# Mutating a minibinder against a PD(D/E)XK endonuclease domain

The target is a PD(D/E)XK endonuclease domain-containing protein from Acidobacteriota, and the sequence used may cover just one domain of it.

Target sequence: MTNEGRDIKNHKKRGEWAELQFMARAAEHGLNVARPWGDSQRYDVGIEYKGRLLRVQVKCTIHKHPDGLAYVSTTRGHNGCGHYTRAQIDFLAVYIAPEDIWYIFPSSVSTTLQWSVYLRPHWKGHKYERYREAWHLLRGKKRRARDASAP

The site spans a helical face (L20 to E28), a strand (N32 to P36) and the loop after it, which holds W37. Neighbouring strands contribute V45, G46, E48, L53, R55 and D100.

Starting binder, 63 residues: MKKKKILVGGFPDFEVYLLTDDDDNKPTSRLIIIKVIKKSPSTSELAKLIEEAFDKAEKKLKS

Predicted complex (target, then binder):
């Protein structure tokens, strides 16, 4: 059995693990991590940095495309009525578990994705290469560029 | 009223806060926020930390 990944294919365990992996990795990047508690469940995890709270949806894929080069992850539907919109989340984070690689999409980009997204972590020309390991976007407050703010 | 940030104690390697709304007319928005002080946790350590943090935060709110 060539792709048995039986434990990896347990969707509940994989989803919970991916959320924890995201939080652990974000902490390595100097971000504070947050977990919604109680009835605030519009997103999986939060990122706090310098007083801003960002809402993150986490997806995990182990699905390698038959071409051997791409991975495929679900996002949300064309109709935009998955559980999450730009009004509900700030970022979509997609984990390629076999490669240990994250893609970090701002919601302005993630809302343009189709039902699924193809990711090619080993090709520098990939359409979404700029979002590969883009943890800096979670810090990003371009307007706050210190010396440029207008008083 | 602004959100309150309440220290949840008992975590030597982390600062853990409960962030909660103080507005009595709105559904409570609550988060556990974890700031790493020393060493970044493994996923197992983080899972245990989160569970303990929820338990301690719940006790603080009941008292």
């Amino acid at each position: 059995m060539t792709n048995e990944g039986r434990d990896i294919k347990n969707h509940k365990k994989r989803g919970e693990w991916a959320e924890l992996q995201f939080m652990a990795r974000a902490a390595e990047h100097g971000l504070n991590v947050a977990r919604p508690w109680g009835d605030s469940q519009r997103y999986d995890v939060g990122i706090e940095y310098k007083g801003r709270l960002l809402r993150v949806q986490v997806k995990c894929t182990i699905h390698k495309h038959p071409d051997g080069l791409a991975y495929v992850s679900t996002t949300r539907g064309h109709n935009g009525c998955g559980h999450y919109t730009r009004a509900q989340i700030d970022f979509l984070a997609v984990y390629i578990a076999p490669e240990d690689i994250w893609y970090i999409f701002p919601s302005s980009v993630s809302t343009t994705l189709q039902w699924s997204v193809y990711l090619r972590p080993h090709w520098k020309g990939h359409k979404y290469e700029r979002y590969r390991e883009a943890w800096h976007l979670l810090r990003g407050k371009k307007r706050r560029a210190r010396d440029a703010s207008a008083p | 009223m602004k959100k309150k940030k309440i220290l949840v104690g008992g975590f030597p390697d982390f600062e853990v806060y409960l962030l909660t709304d103080d507005d009595d007319n709105k559904p409570t928005s609550r988060l556990i926020i974890i700031k790493v002080i020393k060493k970044s946790p493994s996923t197992s350590e983080l899972a245990k930390l989160i569970e303990e943090a929820f338990d301690k935060a719940e006790k603080k709110l009941k008292s």

The binder's third strand pairs with the target's strand through backbone hydrogen bonds, while its helix runs from target L20 across to W37. Nothing here is measured in a lab: the structures are computed, and each effect is judged from the predicted interface. Every mutant is compared with the parent sequence, meaning the best design so far. Mutations always refer to the binder.

## 1. I33->H

Binder I33 sits in the pairing strand and only grazes target N32, V33, A34 and E48. With histidine here, the design is predicted to bind worse. H33 packs against N32 and E48 and hydrogen-bonds to E48. Elsewhere, binder V36 reaches target A27, while binder L46 loses target L20. The new hydrogen bond may not repay the loss of a hydrophobic, strand-favouring residue.

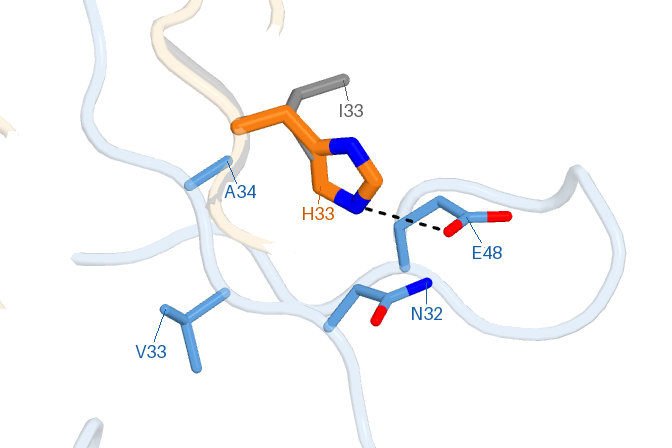
I33->H near target N32, V33, A34 and E48, with the old side chain in gray, the new one in orange and target residues in blue. Throughout, dashed lines are the polar contacts of just the one model drawn; a bond that most other predictions lack is treated as absent in the text.

## 2. L31->I

Binder L31, in the same strand, rests on target P36 and L53. The prediction is about level with the parent sequence, which stays in place. I31 brushes target A34 through W37, Y43 and L53 without settling firmly on any of them. Rearranging a side chain of the same size seems to offer little here.

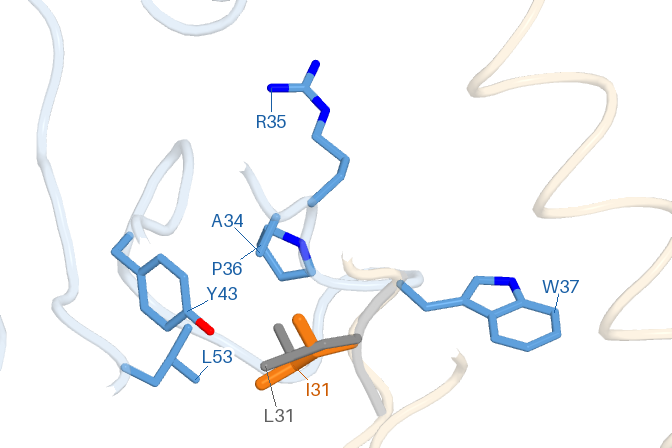
L31->I among target A34, R35, P36, W37, Y43 and L53.

## 3. L31->W

Tryptophan now replaces the leucine that lies on target P36 and L53. This mutant comes out ahead in the prediction and becomes the parent sequence. W31 keeps both contacts and adds target A34, R35, V45 and G46. The broad indole ring probably covers a patch that leucine only partly fills, helped by the room that G46 leaves by having no side chain.

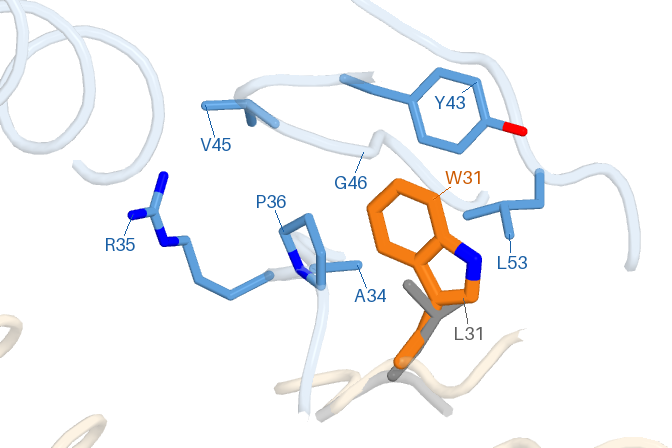
L31->W with target A34, R35, P36, Y43, V45, G46 and L53.

## 4. L18->F

In the parent sequence, binder L18 on the second strand makes only glancing contact with target W37. Phenylalanine is predicted to bind worse. F18 does pack on W37, so the contacts do not explain the drop. One possibility is that the larger ring crowds the other binder residues around that tryptophan.

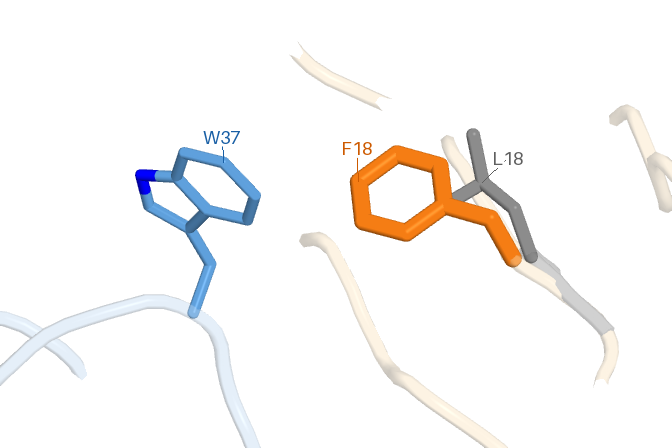
L18->F beside target W37.

## 5. W31->F

Binder W31 spreads over target A34, R35, P36, V45, G46 and L53. The smaller aromatic falls behind in the prediction, so tryptophan stays. F31 holds P36 and L53 and picks up Y43, but gives up the rest of the patch. This suggests that the reach of the indole matters, and that an aromatic ring alone is not enough.

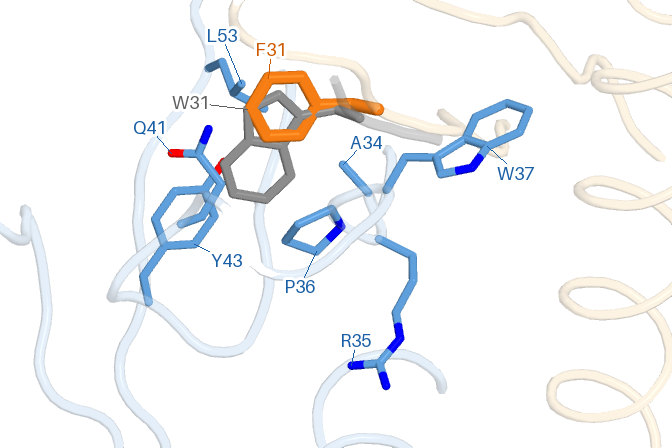
W31->F with target A34, R35, P36, W37, Q41, Y43 and L53.

## 6. I32->E

Binder I32 forms a backbone hydrogen bond with target R35 and lays its side chain on W37. The glutamate mutant is predicted to bind far worse. The model cannot place it reliably on the target, so there are no new contacts to read. A charge in this hydrophobic spot would be costly to strip of water, and may unsettle the strand pairing as well.

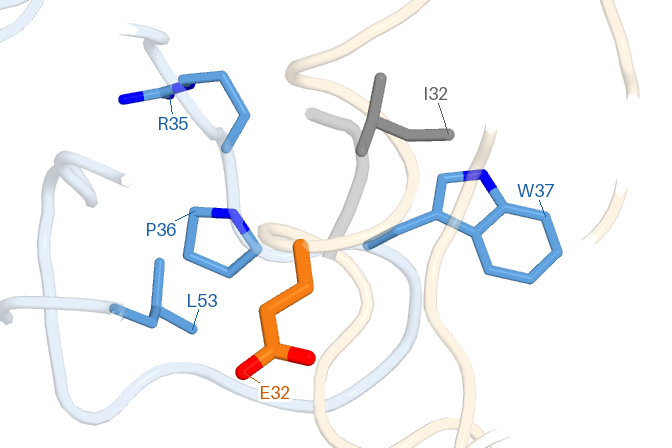
I32->E laid onto the parent's pose, near target R35, P36, W37 and L53.

## 7. L61->S

Near the end of the binder's helix, L61 packs on target W37. Serine leaves the design behind the parent sequence in the prediction. S61 still touches W37, but a short polar side chain probably shields much less of the ring than leucine does.

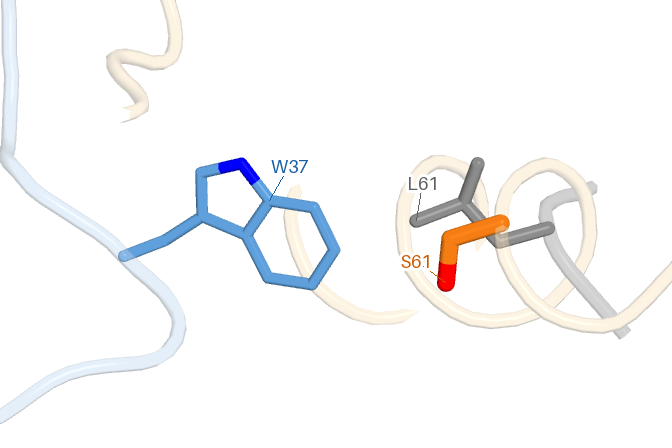
L61->S next to target W37.

## 8. L61->Y

The same leucine on target W37 is swapped for a large aromatic. Predicted binding is worse. Y61 also packs on W37, so the contacts alone do not separate it from leucine. Extra size evidently does not help, and the flat, rigid ring may fit the space less well.

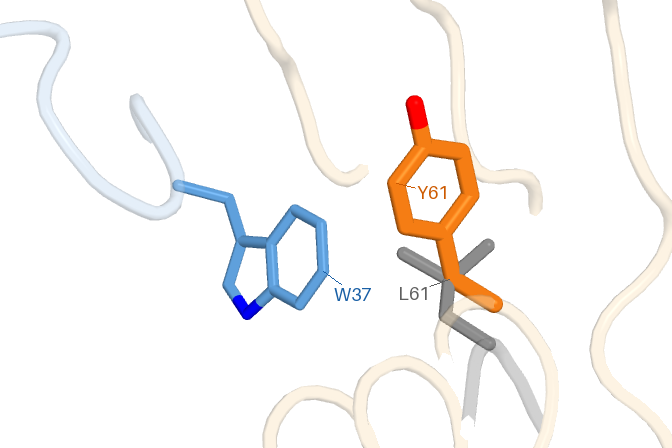
L61->Y next to target W37.

## 9. I50->N

Binder I50, midway along the helix, packs against target M23 and R35. Asparagine comes out behind in the prediction. N50 keeps R35 but loses M23. A polar amide is a poor partner for methionine, so the likely cost is lost hydrophobic packing between the two helices.

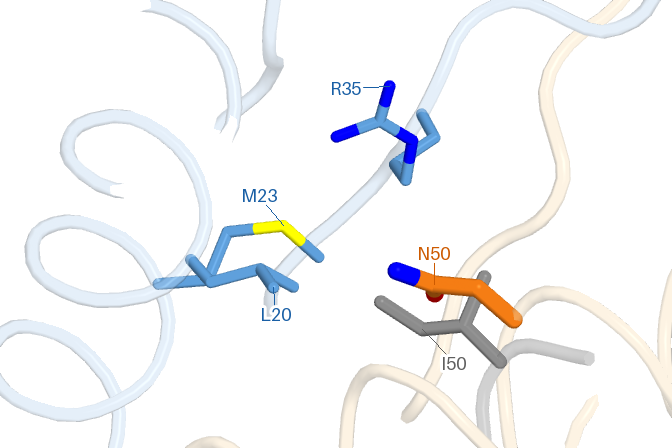
I50->N with target L20, M23 and R35.

## 10. A57->V

Helix residue A57 has no consistent target contact in the parent sequence. Valine makes no real difference to the prediction and is not carried forward. V57 does reach target W37. There appears to be room for a small hydrophobic group, though any benefit may be offset by valine's weaker preference for helices.

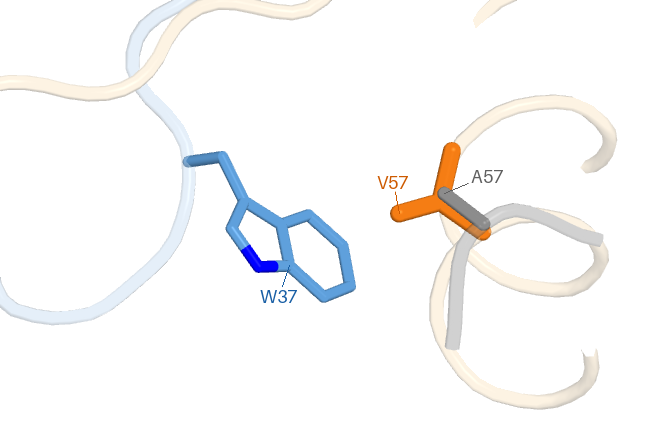
A57->V beside target W37.

## 11. L61->A

This mutation trims binder L61, which lies against target W37, to a methyl group. The mutant is predicted to bind worse, although A61 remains in contact with W37. Alanine is nonpolar and suits a helix, so serine's polarity is unlikely to be the whole explanation for mutant 7. With serine, tyrosine and alanine all behind, leucine's size and shape seem to be what this position favours.

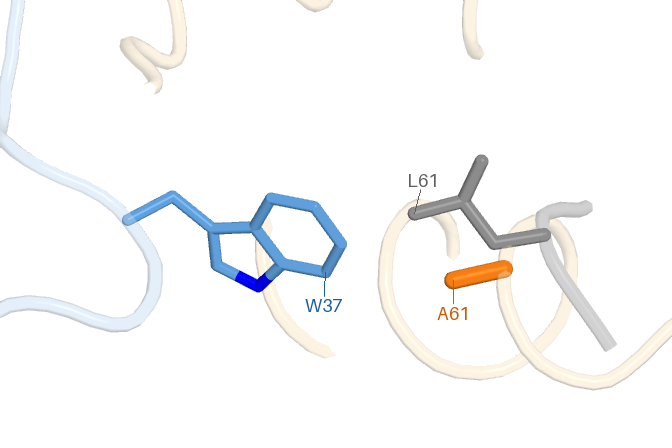
L61->A next to target W37.

## 12. I32->Y

Tyrosine takes the place of binder I32, which pairs with the backbone of target R35 and packs on W37. The two designs finish about even in the prediction, and isoleucine stays. Y32 preserves both interactions and adds a hydrogen bond to W37. Binder I34 also gains packing on target V33, and binder L46 on target E28. Set against glutamate, this suggests the position accepts different shapes as long as they are uncharged and largely hydrophobic.

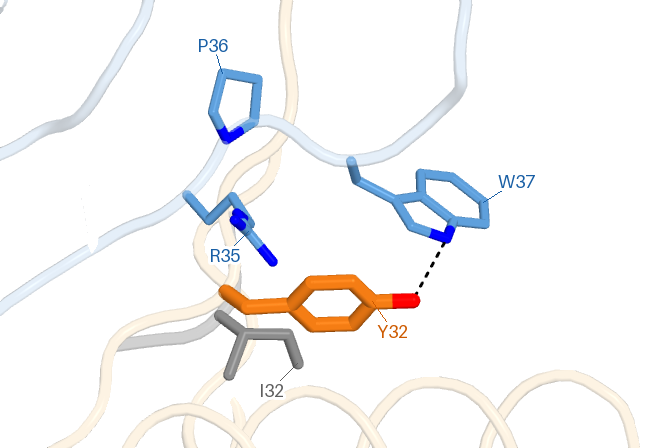
I32->Y with target R35, P36 and W37.

## 13. I34->Y

Binder I34 contributes a backbone hydrogen bond to target V33. Here tyrosine is predicted to bind worse. Y34 keeps that bond and adds packing on target V33 and R35, so the contacts give no clear reason. The ring may be too bulky for the space between the paired strands and the binder's helix.

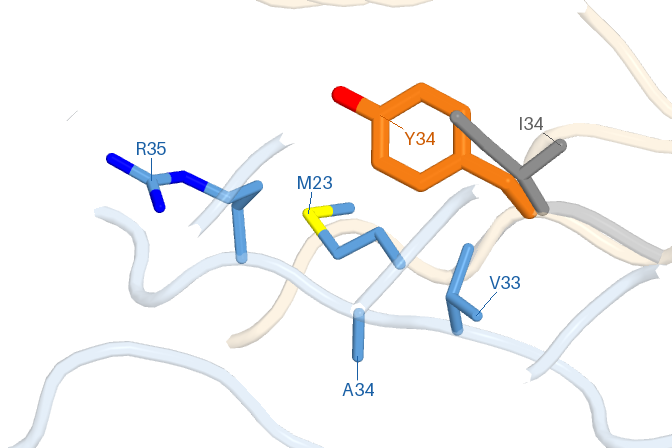
I34->Y with target M23, V33, A34 and R35.

## 14. L18->V

Binder L18, which just skims target W37, is shortened to valine. Predicted binding is essentially unchanged, and the parent sequence is kept. V18 packs on W37, binder I33 gains target A34, and binder S40 hydrogen-bonds to the backbone of target A27. Both valine and phenylalanine reach W37 without a gain, which suggests this position needs only a modest aliphatic side chain.

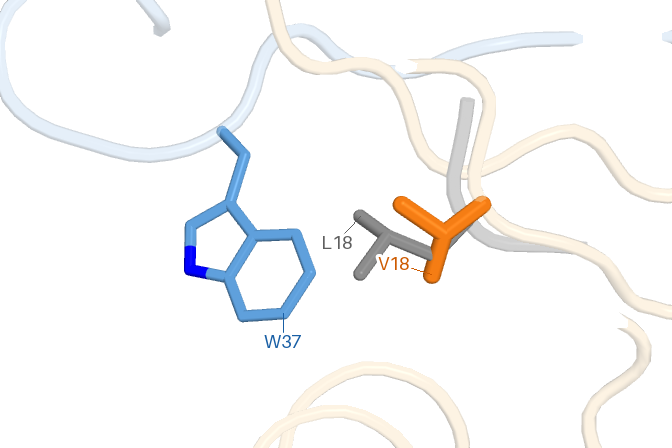
L18->V beside target W37.

## 15. F54->T

From the binder's helix, F54 packs on target R35 and W37. The prediction puts threonine behind. T54 retains W37 but no longer reaches R35. A phenyl ring can lie along an arginine side chain, whereas threonine is probably too short to do so and is also less at home in a helix.

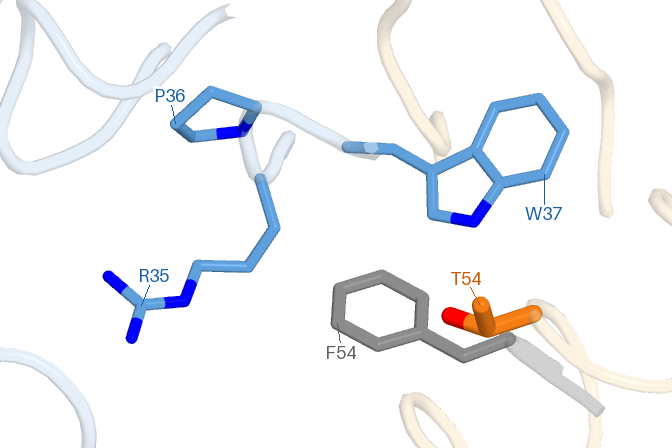
F54->T with target R35, P36 and W37.

## 16. A57->D

Binder A57, without a stable target contact of its own, becomes aspartate. This design is predicted to bind worse. D57 packs on target W37 and hydrogen-bonds to it, and binder P41 gains target A27. However, binder F54 loses R35, L61 loses W37 and I33 loses E48. Since valine is tolerated, the charge is the likely problem, disturbing the packing around W37 for the sake of a hydrogen bond.

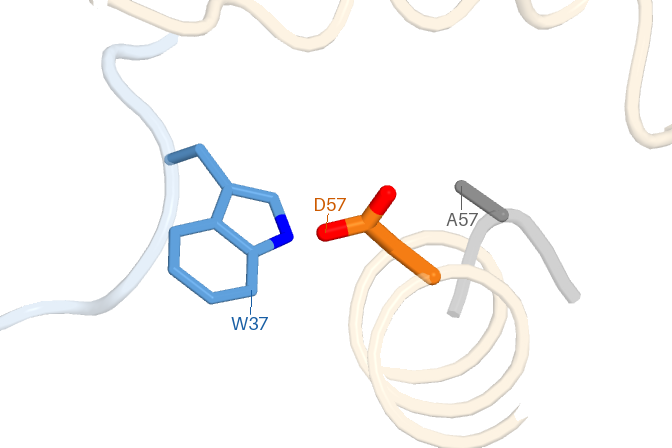
A57->D beside target W37.

## 17. T43->R

Binder T43 lies at the start of the helix and touches target Q21. With arginine, the mutant is predicted to bind better and becomes the parent sequence. R43 forms salt bridges with target E28 and D100 and packs on R25. Binder L46 gains target A27 and E28, and binder L19 gains target L53. The long side chain reaches acidic groups that threonine does not, which apparently outweighs the nearby positive charge of R25.

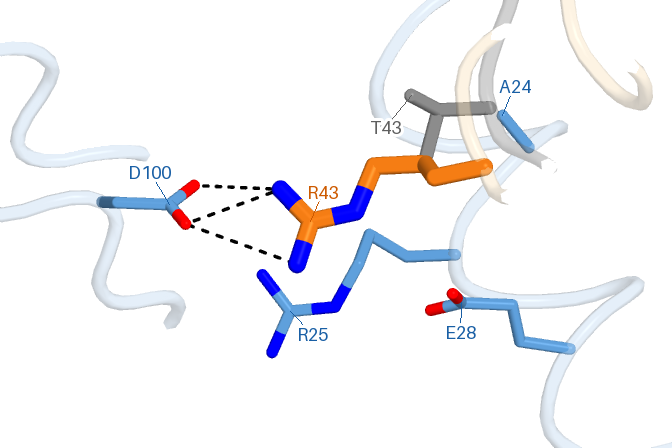
T43->R with target A24, R25, E28 and D100, with the old binder laid onto the new pose.

## The final design

The best design carries L31->W/T43->R. It comes out far ahead of the starting binder in the prediction, and its interface is modelled with confidence.

Final sequence: MKKKKILVGGFPDFEVYLLTDDDDNKPTSRWIIIKVIKKSPSRSELAKLIEEAFDKAEKKLKS

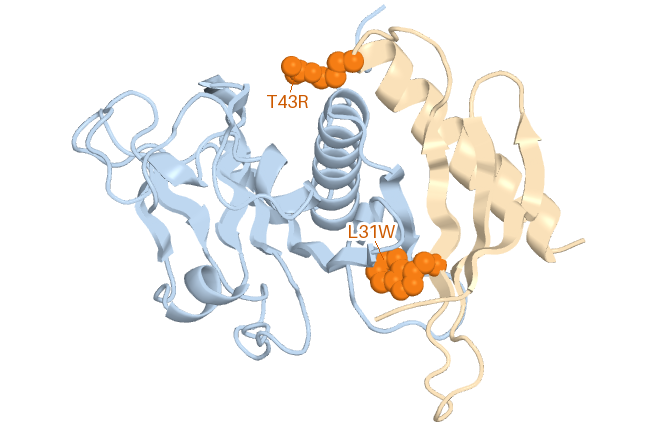
The whole final complex, with the target in pale blue, the binder in pale orange and the side chains that differ from the start as orange spheres.

## What this target wants from a binder

The predictions favour an interface built on strand pairing, with the backbones of binder R30, I32 and I34 bonded to target W37, R35 and V33. On that strand, position 31 does best with tryptophan, which covers the patch around target P36, V45, G46 and L53. Position 32 takes isoleucine or tyrosine, while isoleucine is preferred over the alternatives tried at 33 and 34.

Along the helix, the predictions favour hydrophobic side chains of the right size: isoleucine at 50 against target M23, phenylalanine at 54 against R35, and leucine at 61 against W37. Positions 18 and 57 tolerate small aliphatic residues. Charge pays off at the edge of the site, where arginine at 43 meets target E28 and D100.

The changes to avoid are acidic residues beside target W37 (binder 32 and 57), small polar replacements at 50, 54 and 61, and bulky rings at 18, 34 and 61. An added contact or hydrogen bond is not enough on its own, since several mutants gain one and still come out level or behind in the prediction.